Substitutions in a minibinder against a barstar domain protein

The target is the barstar (barnase inhibitor) domain-containing protein from Saezia sanguinis.

Target sequence: MAQLRLVTLDLQALQTLNDLLDAFALAFEYAEGYSGKNPDSCIDILSGLRFPEQGMTRAHLAEDESILLRAIHMGEASNTIRQWLCTIVAAVNSRAGEMEQAPLIYLLLTE

Starting binder, 65 residues: MEEMEIEIDGKKYLFRPNEELIKEIELDNLTFKYYIATDDDGKEYYVIEVYNKNGILIQVFLKEK

Co-folded model of the target and the binder:
């Protein structure tokens, strides 16, 4: 049985890629010195949530824990936000799967 | 998707997949699997799983039905 931790992002409030990246940094409590200012950095930092020894985040997941990301207002979000969100999620889940781990992020779409 | 547990507002909820695959589609080297999951309150969710060409689950979308 998988354990889920809820994180909520209101996509209507996000206008730019940087807004999305900043929202991830806040929600996942990036450690000092880790800004996540581009998608590759964001993907690296998020992929480290299950590896607390890497010290990239203050928030940590157990190996059997995943994020349930509740994406509010997906239909009202810009195409830029929707595409980057899905791209980042696919990249982190692909890395987890290559390590034979469960997906890191499940997307719950709500209004 | 396996059985999953989540805590919302201090209450724990269990998602149970109905185990019935509704539809499977292959497009651009991706495999899409559609089914229904149900939580403890009887709410149903559309679930879409996306697998890449190597069989890795890269996206899971859930939306209340």
């Amino acid at each position: 049985m998988a354990q889920l931790r809820l994180v909520t992002l209101d996509l209507q409030a996000l206008q730019t890629l940087n807004d999305l990246l900043d929202a991830f940094a806040l929600a996942f409590e990036y450690a000092e010195g880790y800004s996540g200012k581009n998608p590759d950095s964001c993907i690296d930092i998020l992929s480290g949530l299950r590896f607390p020894e890497q010290g990239m985040t203050r928030a940590h997941l157990a190996e059997d824990e995943s994020i349930l990301l509740r994406a509010i207002h997906m239909g009202e979000a810009s195409n830029t936000i929707r595409q980057w969100l899905c791209t980042i999620v696919a990249a982190v889940n692909s890395r987890a799967g290559e390590m034979e781990q469960a997906p890191l992020i499940y997307l719950l779409l709500t209004e | 998707m396996e059985e999953m547990e989540i805590e919302i507002d201090g209450k724990k909820y269990l998602f149970r997949p109905n185990e019935e695959l509704i539809k499977e589609i292959e497009l651009d080297n991706l495999t899409f699997k559609y089914y229904i999951a149900t939580d403890d309150d009887g709410k149903e969710y559309y679930v879409i799983e996306v697998y890449n060409k190597n069989g890795i689950l890269i996206q899971v979308f859930l939306k209340e039905k």

Every structure and change in binding reported here is a computed prediction rather than a measurement.

1. We begin with E to Q at position 3 and Q to I at position 59, and this sequence is predicted to bind about as tightly as the start. Binder position 3 keeps its backbone hydrogen bond to target A2. In the binder's last strand, I59 trades glutamine's hydrogen bond to the backbone of target C86 for packing against that residue, and still touches target A90. The exchange may be roughly even, and the start remains the running best.

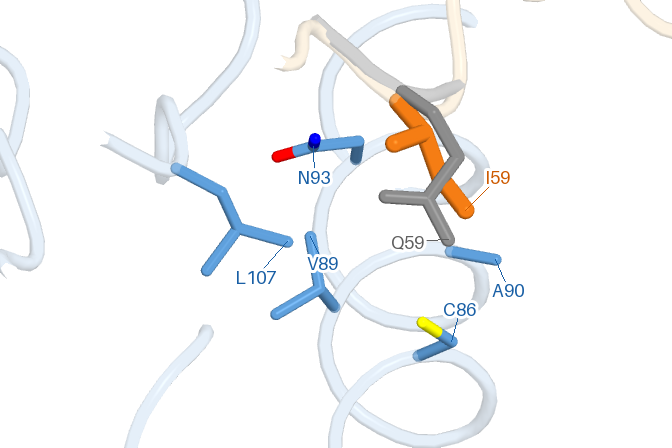
Q to I at position 59 beside target C86, A90 and N93, with the old side chain gray, the new one orange and target residues blue. These views use one predicted model apiece and draw its polar contacts as dashes; a bond that most other predictions lack is treated as absent in the text.

2. The variant with E to D at position 2, E to I at position 5 and L to Y at position 62 shows greatly reduced predicted binding. Binder positions 2 and 5 let go of the target's first few residues, and neighboring contacts go with them. Binder Y62 keeps its backbone bonds to target L107 and L109 but loses leucine's packing on target L108. Both ends of the binder suffer, so we cannot blame one substitution.

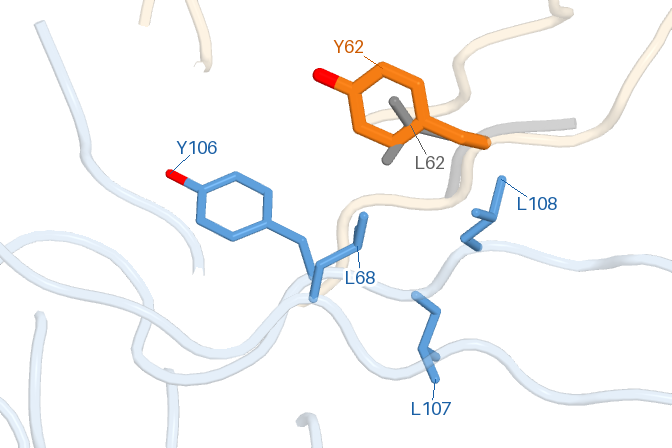
L to Y at position 62, with target L68, Y106, L107 and L108.

3. Combining E to L at position 3, I to V at position 56 and L to Y at position 62 is predicted to impair binding severely. Binder L3 adds contact with target M1, but the shorter V56, in a loop facing a target helix, keeps only G97, losing S94 and E98. This time binder Y62 still touches target L108. Its recurrence makes tyrosine a suspect, though its contacts do not explain the loss.

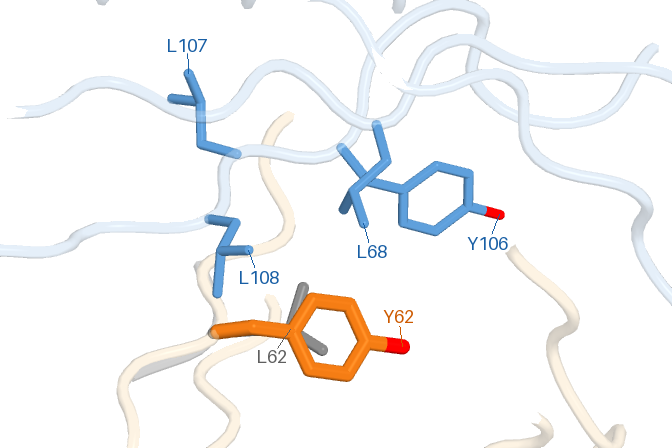
L to Y at position 62, shown among target L68 and Y106 to L108.

4. With E to D at position 3 and N to S at position 18, the binder is predicted to hold the target more tightly. Binder D3 keeps the backbone bond to target A2 and now rests against target M1, while loop position 18 makes no lasting contact either way. The shorter acidic side chain may fit better beside the target's N-terminus, but neither substitution is tested alone. Both enter the running best.

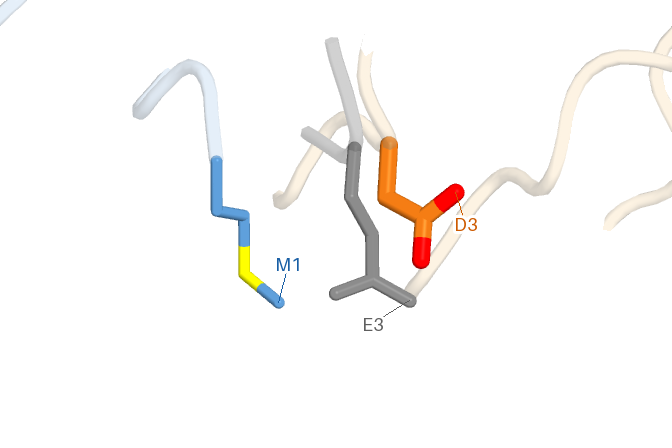
E to D at position 3, next to target M1.

5. The sequence containing V to W at position 60 is predicted to bind far more loosely. Like valine, W60 in the binder's last strand packs against target Y106 and bonds to the backbone of target L107. Yet binder E2 and D3 lose touch with target M1, and D3 loses its bond to target A2. I infer that the bulky ring is hard to accommodate and disturbs the rest of the interface.

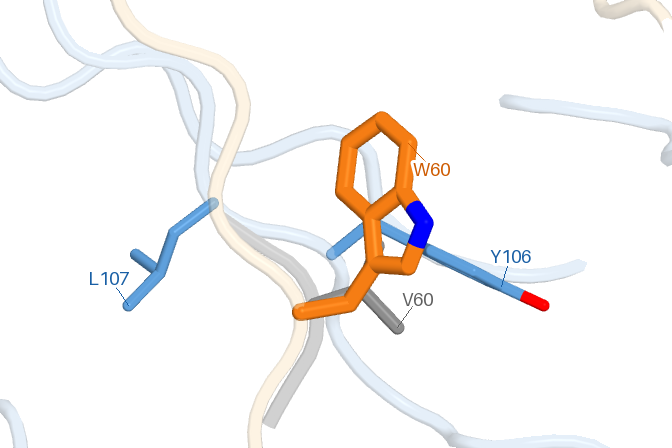
V to W at position 60, with target Y106 and L107.

6. The variant with E to L at position 5, F to L at position 61 and E to T at position 64 shows essentially unchanged predicted binding. In the binder's first strand, L5 gives up a hydrogen bond to target Q3 but retains the backbone bonds to target A2 and L4. Binder L61 keeps target L107 while losing C86 and L109, and position 64 only grazes target L109 either way. These losses seem tolerable together, and the running best stands.

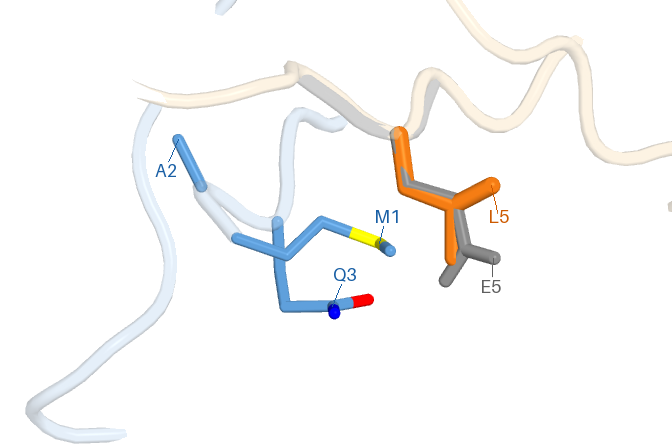
E to L at position 5, with target M1, A2 and Q3.

7. Pairing E to Q at position 2 with E to A at position 5 is expected to make no difference to binding. Binder Q2 adds a hydrogen bond to the backbone of target M1. Binder A5 cannot reach target Q3, but its backbone still pairs with target A2 and L4, which may be what matters here. Neither substitution is kept.

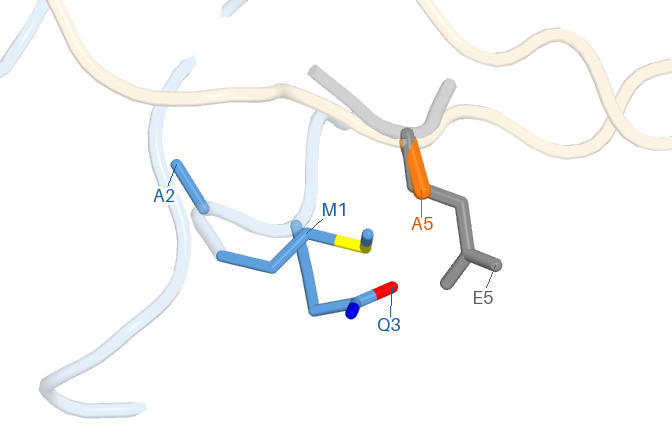
E to A at position 5, beside target M1, A2 and Q3.

8. Once we change L to W at position 57 and L to V at position 62, the binder is predicted to bind much more loosely. Previously, binder L57 lay against target P103, and binder L62 against target Y106 and L108. Now no reliable bound arrangement emerges, so we have no new contacts to read. Tryptophan could crowd its loop, or valine could be too short.

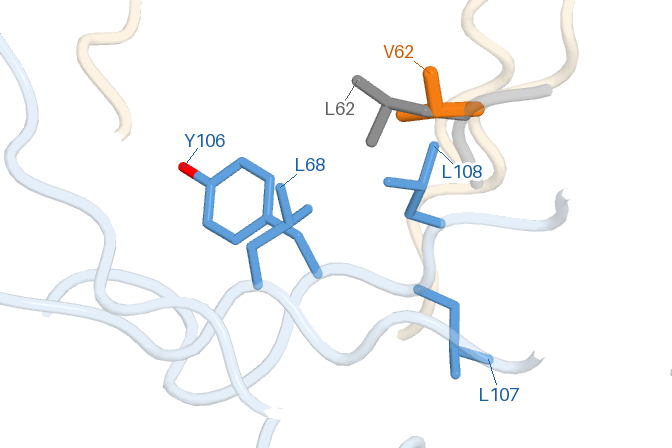
L to V at position 62, with target L68, Y106, L107 and L108.

9. The sequence containing D to E at position 3, E to K at position 5 and I to E at position 56 is predicted to bind far more loosely. Binder E3 loses target M1, and K5 loses target Q3. Binder E56 gains a hydrogen bond to target S94, but replaces packing on target G97 and E98 with a negative charge close to E98. Repulsion is a plausible cause, although the variant also undoes part of an earlier favored pair.

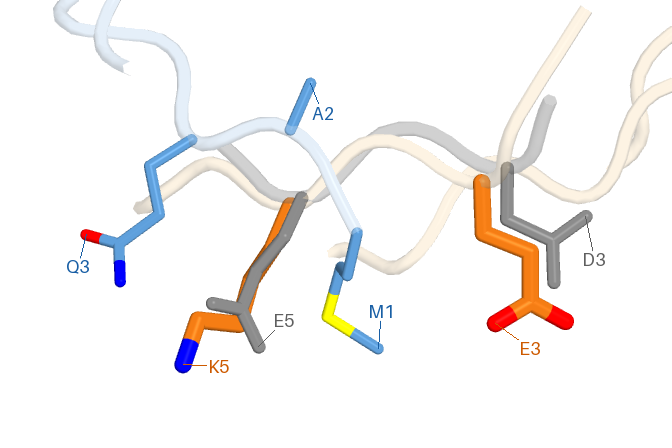
E to K at position 5 and D to E at position 3, near target M1, A2 and Q3.

10. The variant with E to L at position 5 and L to K at position 62 shows sharply reduced predicted binding, and its placement on the target is uncertain. Since binder L5 is tolerated in variant 6, suspicion falls on K62, which would bring a charge to the hydrophobic surface of target Y106 and L108. Tyrosine, valine and lysine here all accompany large losses, suggesting a need for leucine's particular shape and nonpolar character.

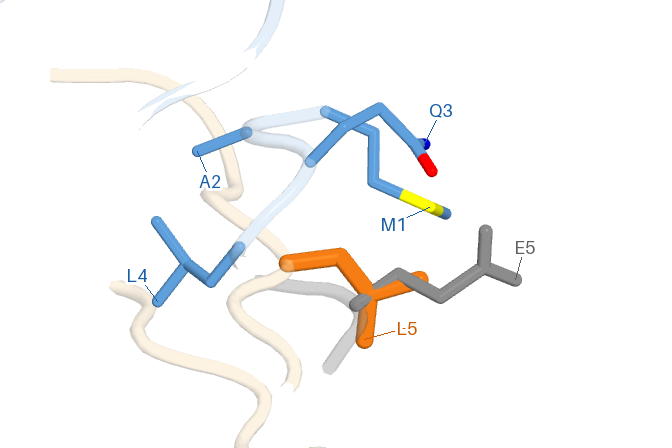
E to L at position 5, laid onto the earlier design's pose, with target M1 through L4.

11. Changing I to V at position 6 is predicted to improve binding. In the binder's first strand, isoleucine touches target L4 and L68, and valine keeps both while also meeting target L6. Being one carbon smaller may let it settle more snugly among these leucines. This substitution is tested alone, so it earns the credit, and it joins the running best.

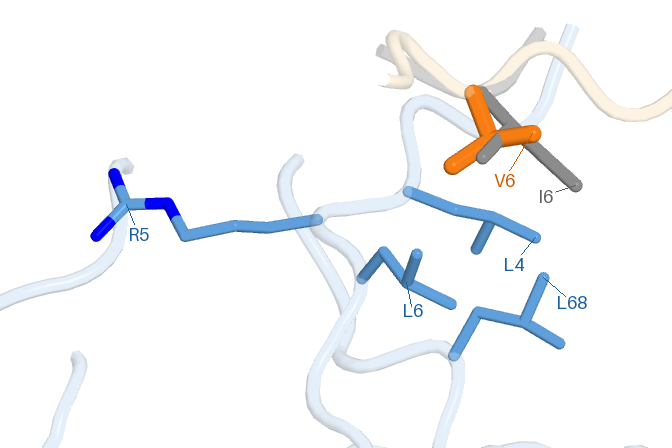
I to V at position 6, with target L4, R5, L6 and L68.

12. With M to F at position 4, the binder is predicted to hold the target more loosely. Methionine in this first-strand position lies against target L4 and Y106, whereas phenylalanine touches target A2 and L4 and misses Y106. Binder E7 gains a backbone bond to target L4, but binder V6 loses target L6. A flexible chain seems to bridge the two target strands better than a rigid ring, so methionine stays.

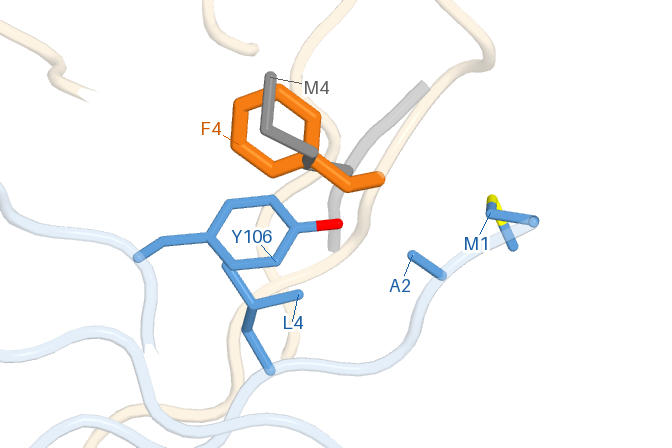
M to F at position 4, with target M1, A2, L4 and Y106.

13. The sequence containing L to V at position 14, L to P at position 57 and V to I at position 60 is predicted to bind more tightly. Binder V14, in the second strand, now only brushes target M1, while its neighbor F15 reaches target L68. Binder P57 preserves contact with target P103 and may stiffen its loop. Binder I60 keeps target Y106 and adds P103, perhaps filling space without tryptophan's bulk. We cannot divide the credit, and all three enter the running best.

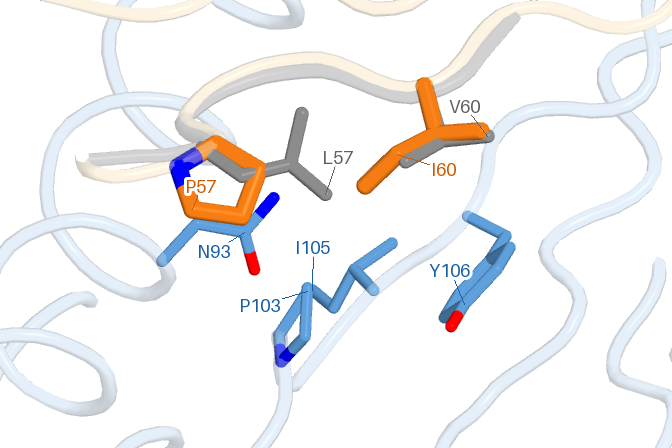
V to I at position 60 and L to P at position 57, with target N93, P103, I105 and Y106.

14. The variant with Y to L at position 34 shows unchanged predicted binding. This position in the binder's fourth strand sits away from the target, so removing the aromatic ring presumably costs the interface nothing. The running best keeps tyrosine.

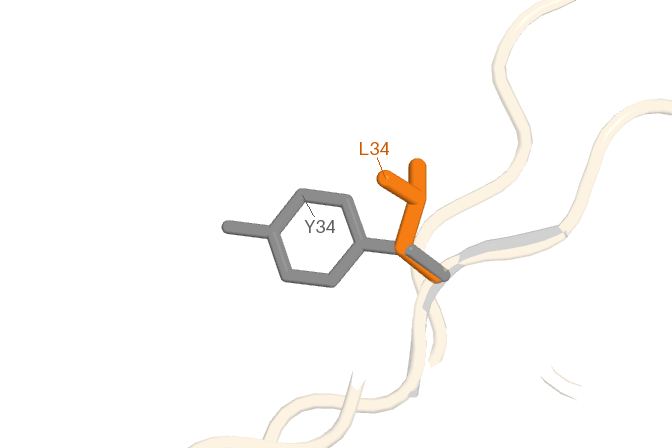
Y to L at position 34, with no target residue close enough to draw.

15. Changing D to S at position 40 is expected to leave binding as it is. This removes a charge from a binder loop that does not engage the target. Binder F15 loses target L68 at no apparent cost, and we keep aspartate.

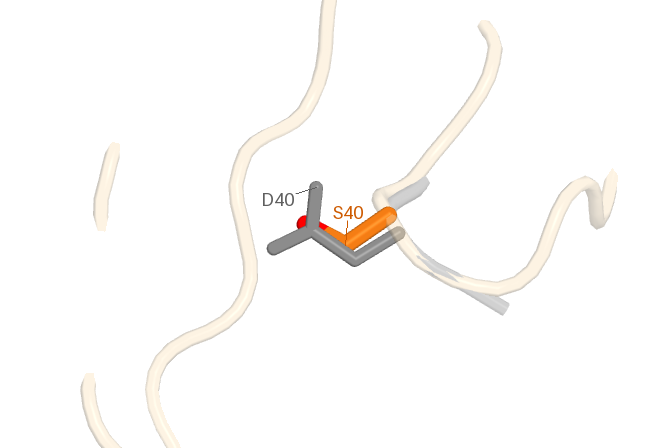
D to S at position 40, too far from the target for any of its residues to appear.

16. With Y to L at position 34 and I to L at position 48, the binder is predicted to bind as before. Neither of these strand positions holds on to the target, before or after. Binder F15 again leaves target L68, suggesting that contact is dispensable, and neither substitution is retained.

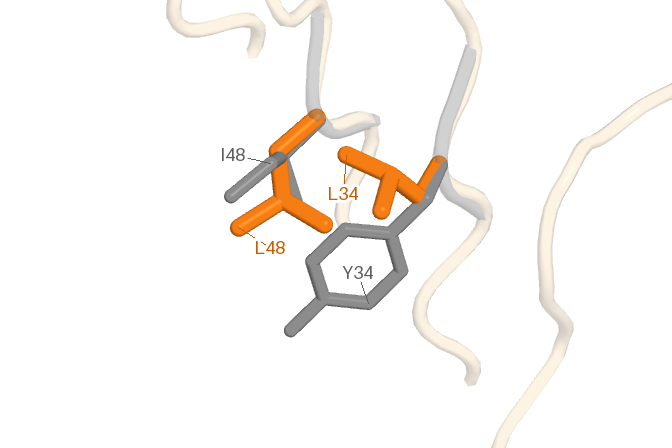
Y to L at position 34 and I to L at position 48, with no target residue nearby.

17. The sequence containing L to K at position 27 is predicted to bind about as tightly as the running best, which stays. The new charge sits in the binder's third strand, outside the interface, which may be why it is tolerated. Binder F15 once more slips off target L68.

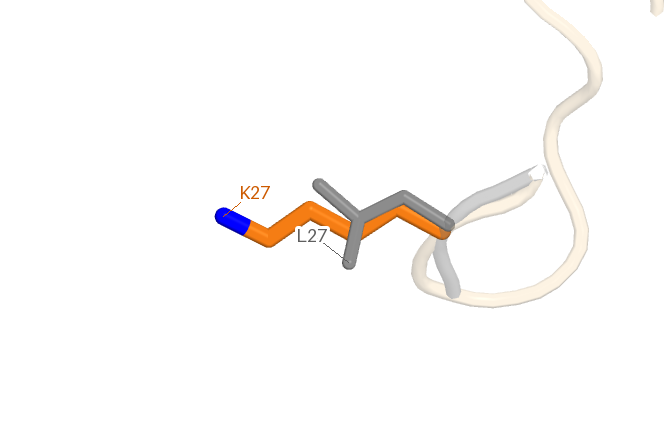
L to K at position 27, with no target residue in range.

18. The variant with E to A at position 5 shows unchanged predicted binding. Binder A5 loses the hydrogen bond to target Q3 but keeps its contact with target M1 and its backbone bonds to target A2 and L4. Tested alone, it supports our reading that the backbone does most of the work here. The running best keeps glutamate.

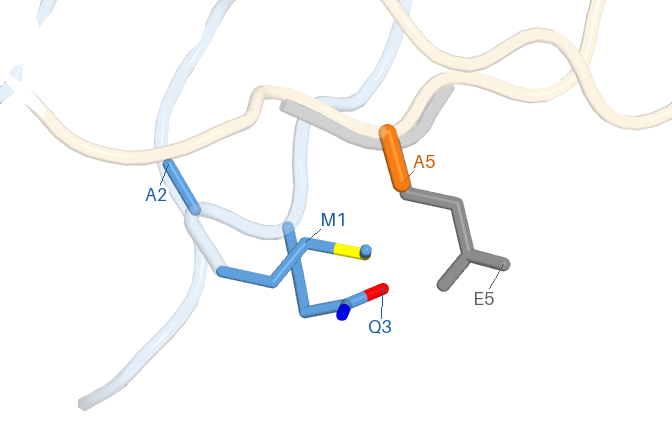
E to A at position 5, with target M1, A2 and Q3.

The overall best is variant 13, which has a confidently modelled interface and is predicted to bind far better than the start. It carries D3, V6, V14, S18, P57 and I60.

Final binder: MEDMEVEIDGKKYVFRPSEELIKEIELDNLTFKYYIATDDDGKEYYVIEVYNKNGIPIQIFLKEK

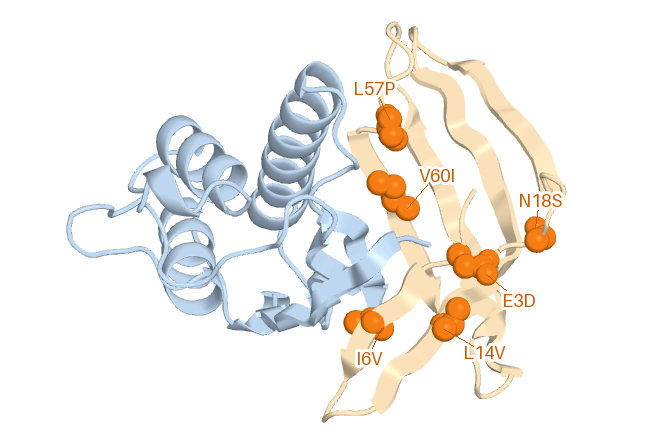
The final complex, with the target pale blue, the binder pale orange and side chains that differ from the start as orange spheres.

So what does this target want? The predictions favor two stretches of backbone pairing, with binder positions 3 and 5 bonded to target A2 and L4, and positions 60 and 62 to target L107 and L109. Around these they favor moderately sized hydrophobic side chains: flexible methionine at binder position 4, valine at 6, isoleucine at 60 and leucine at 62, covering target L4, L6, L68, P103, Y106 and L108. Binder I56, I58 and Q59 lie along the target's helix, and F61 also reaches it. Aspartate at position 3 and proline at 57 belong to favored combinations, while position 5 can do without its long side chain.

The predictions argue against phenylalanine at binder position 4 and tryptophan at 60. Less firmly, since other substitutions came along, they argue against replacing binder L62 or placing a negative charge at position 56, near target E98. The substitutions tried only at sites away from the interface bring no predicted gain.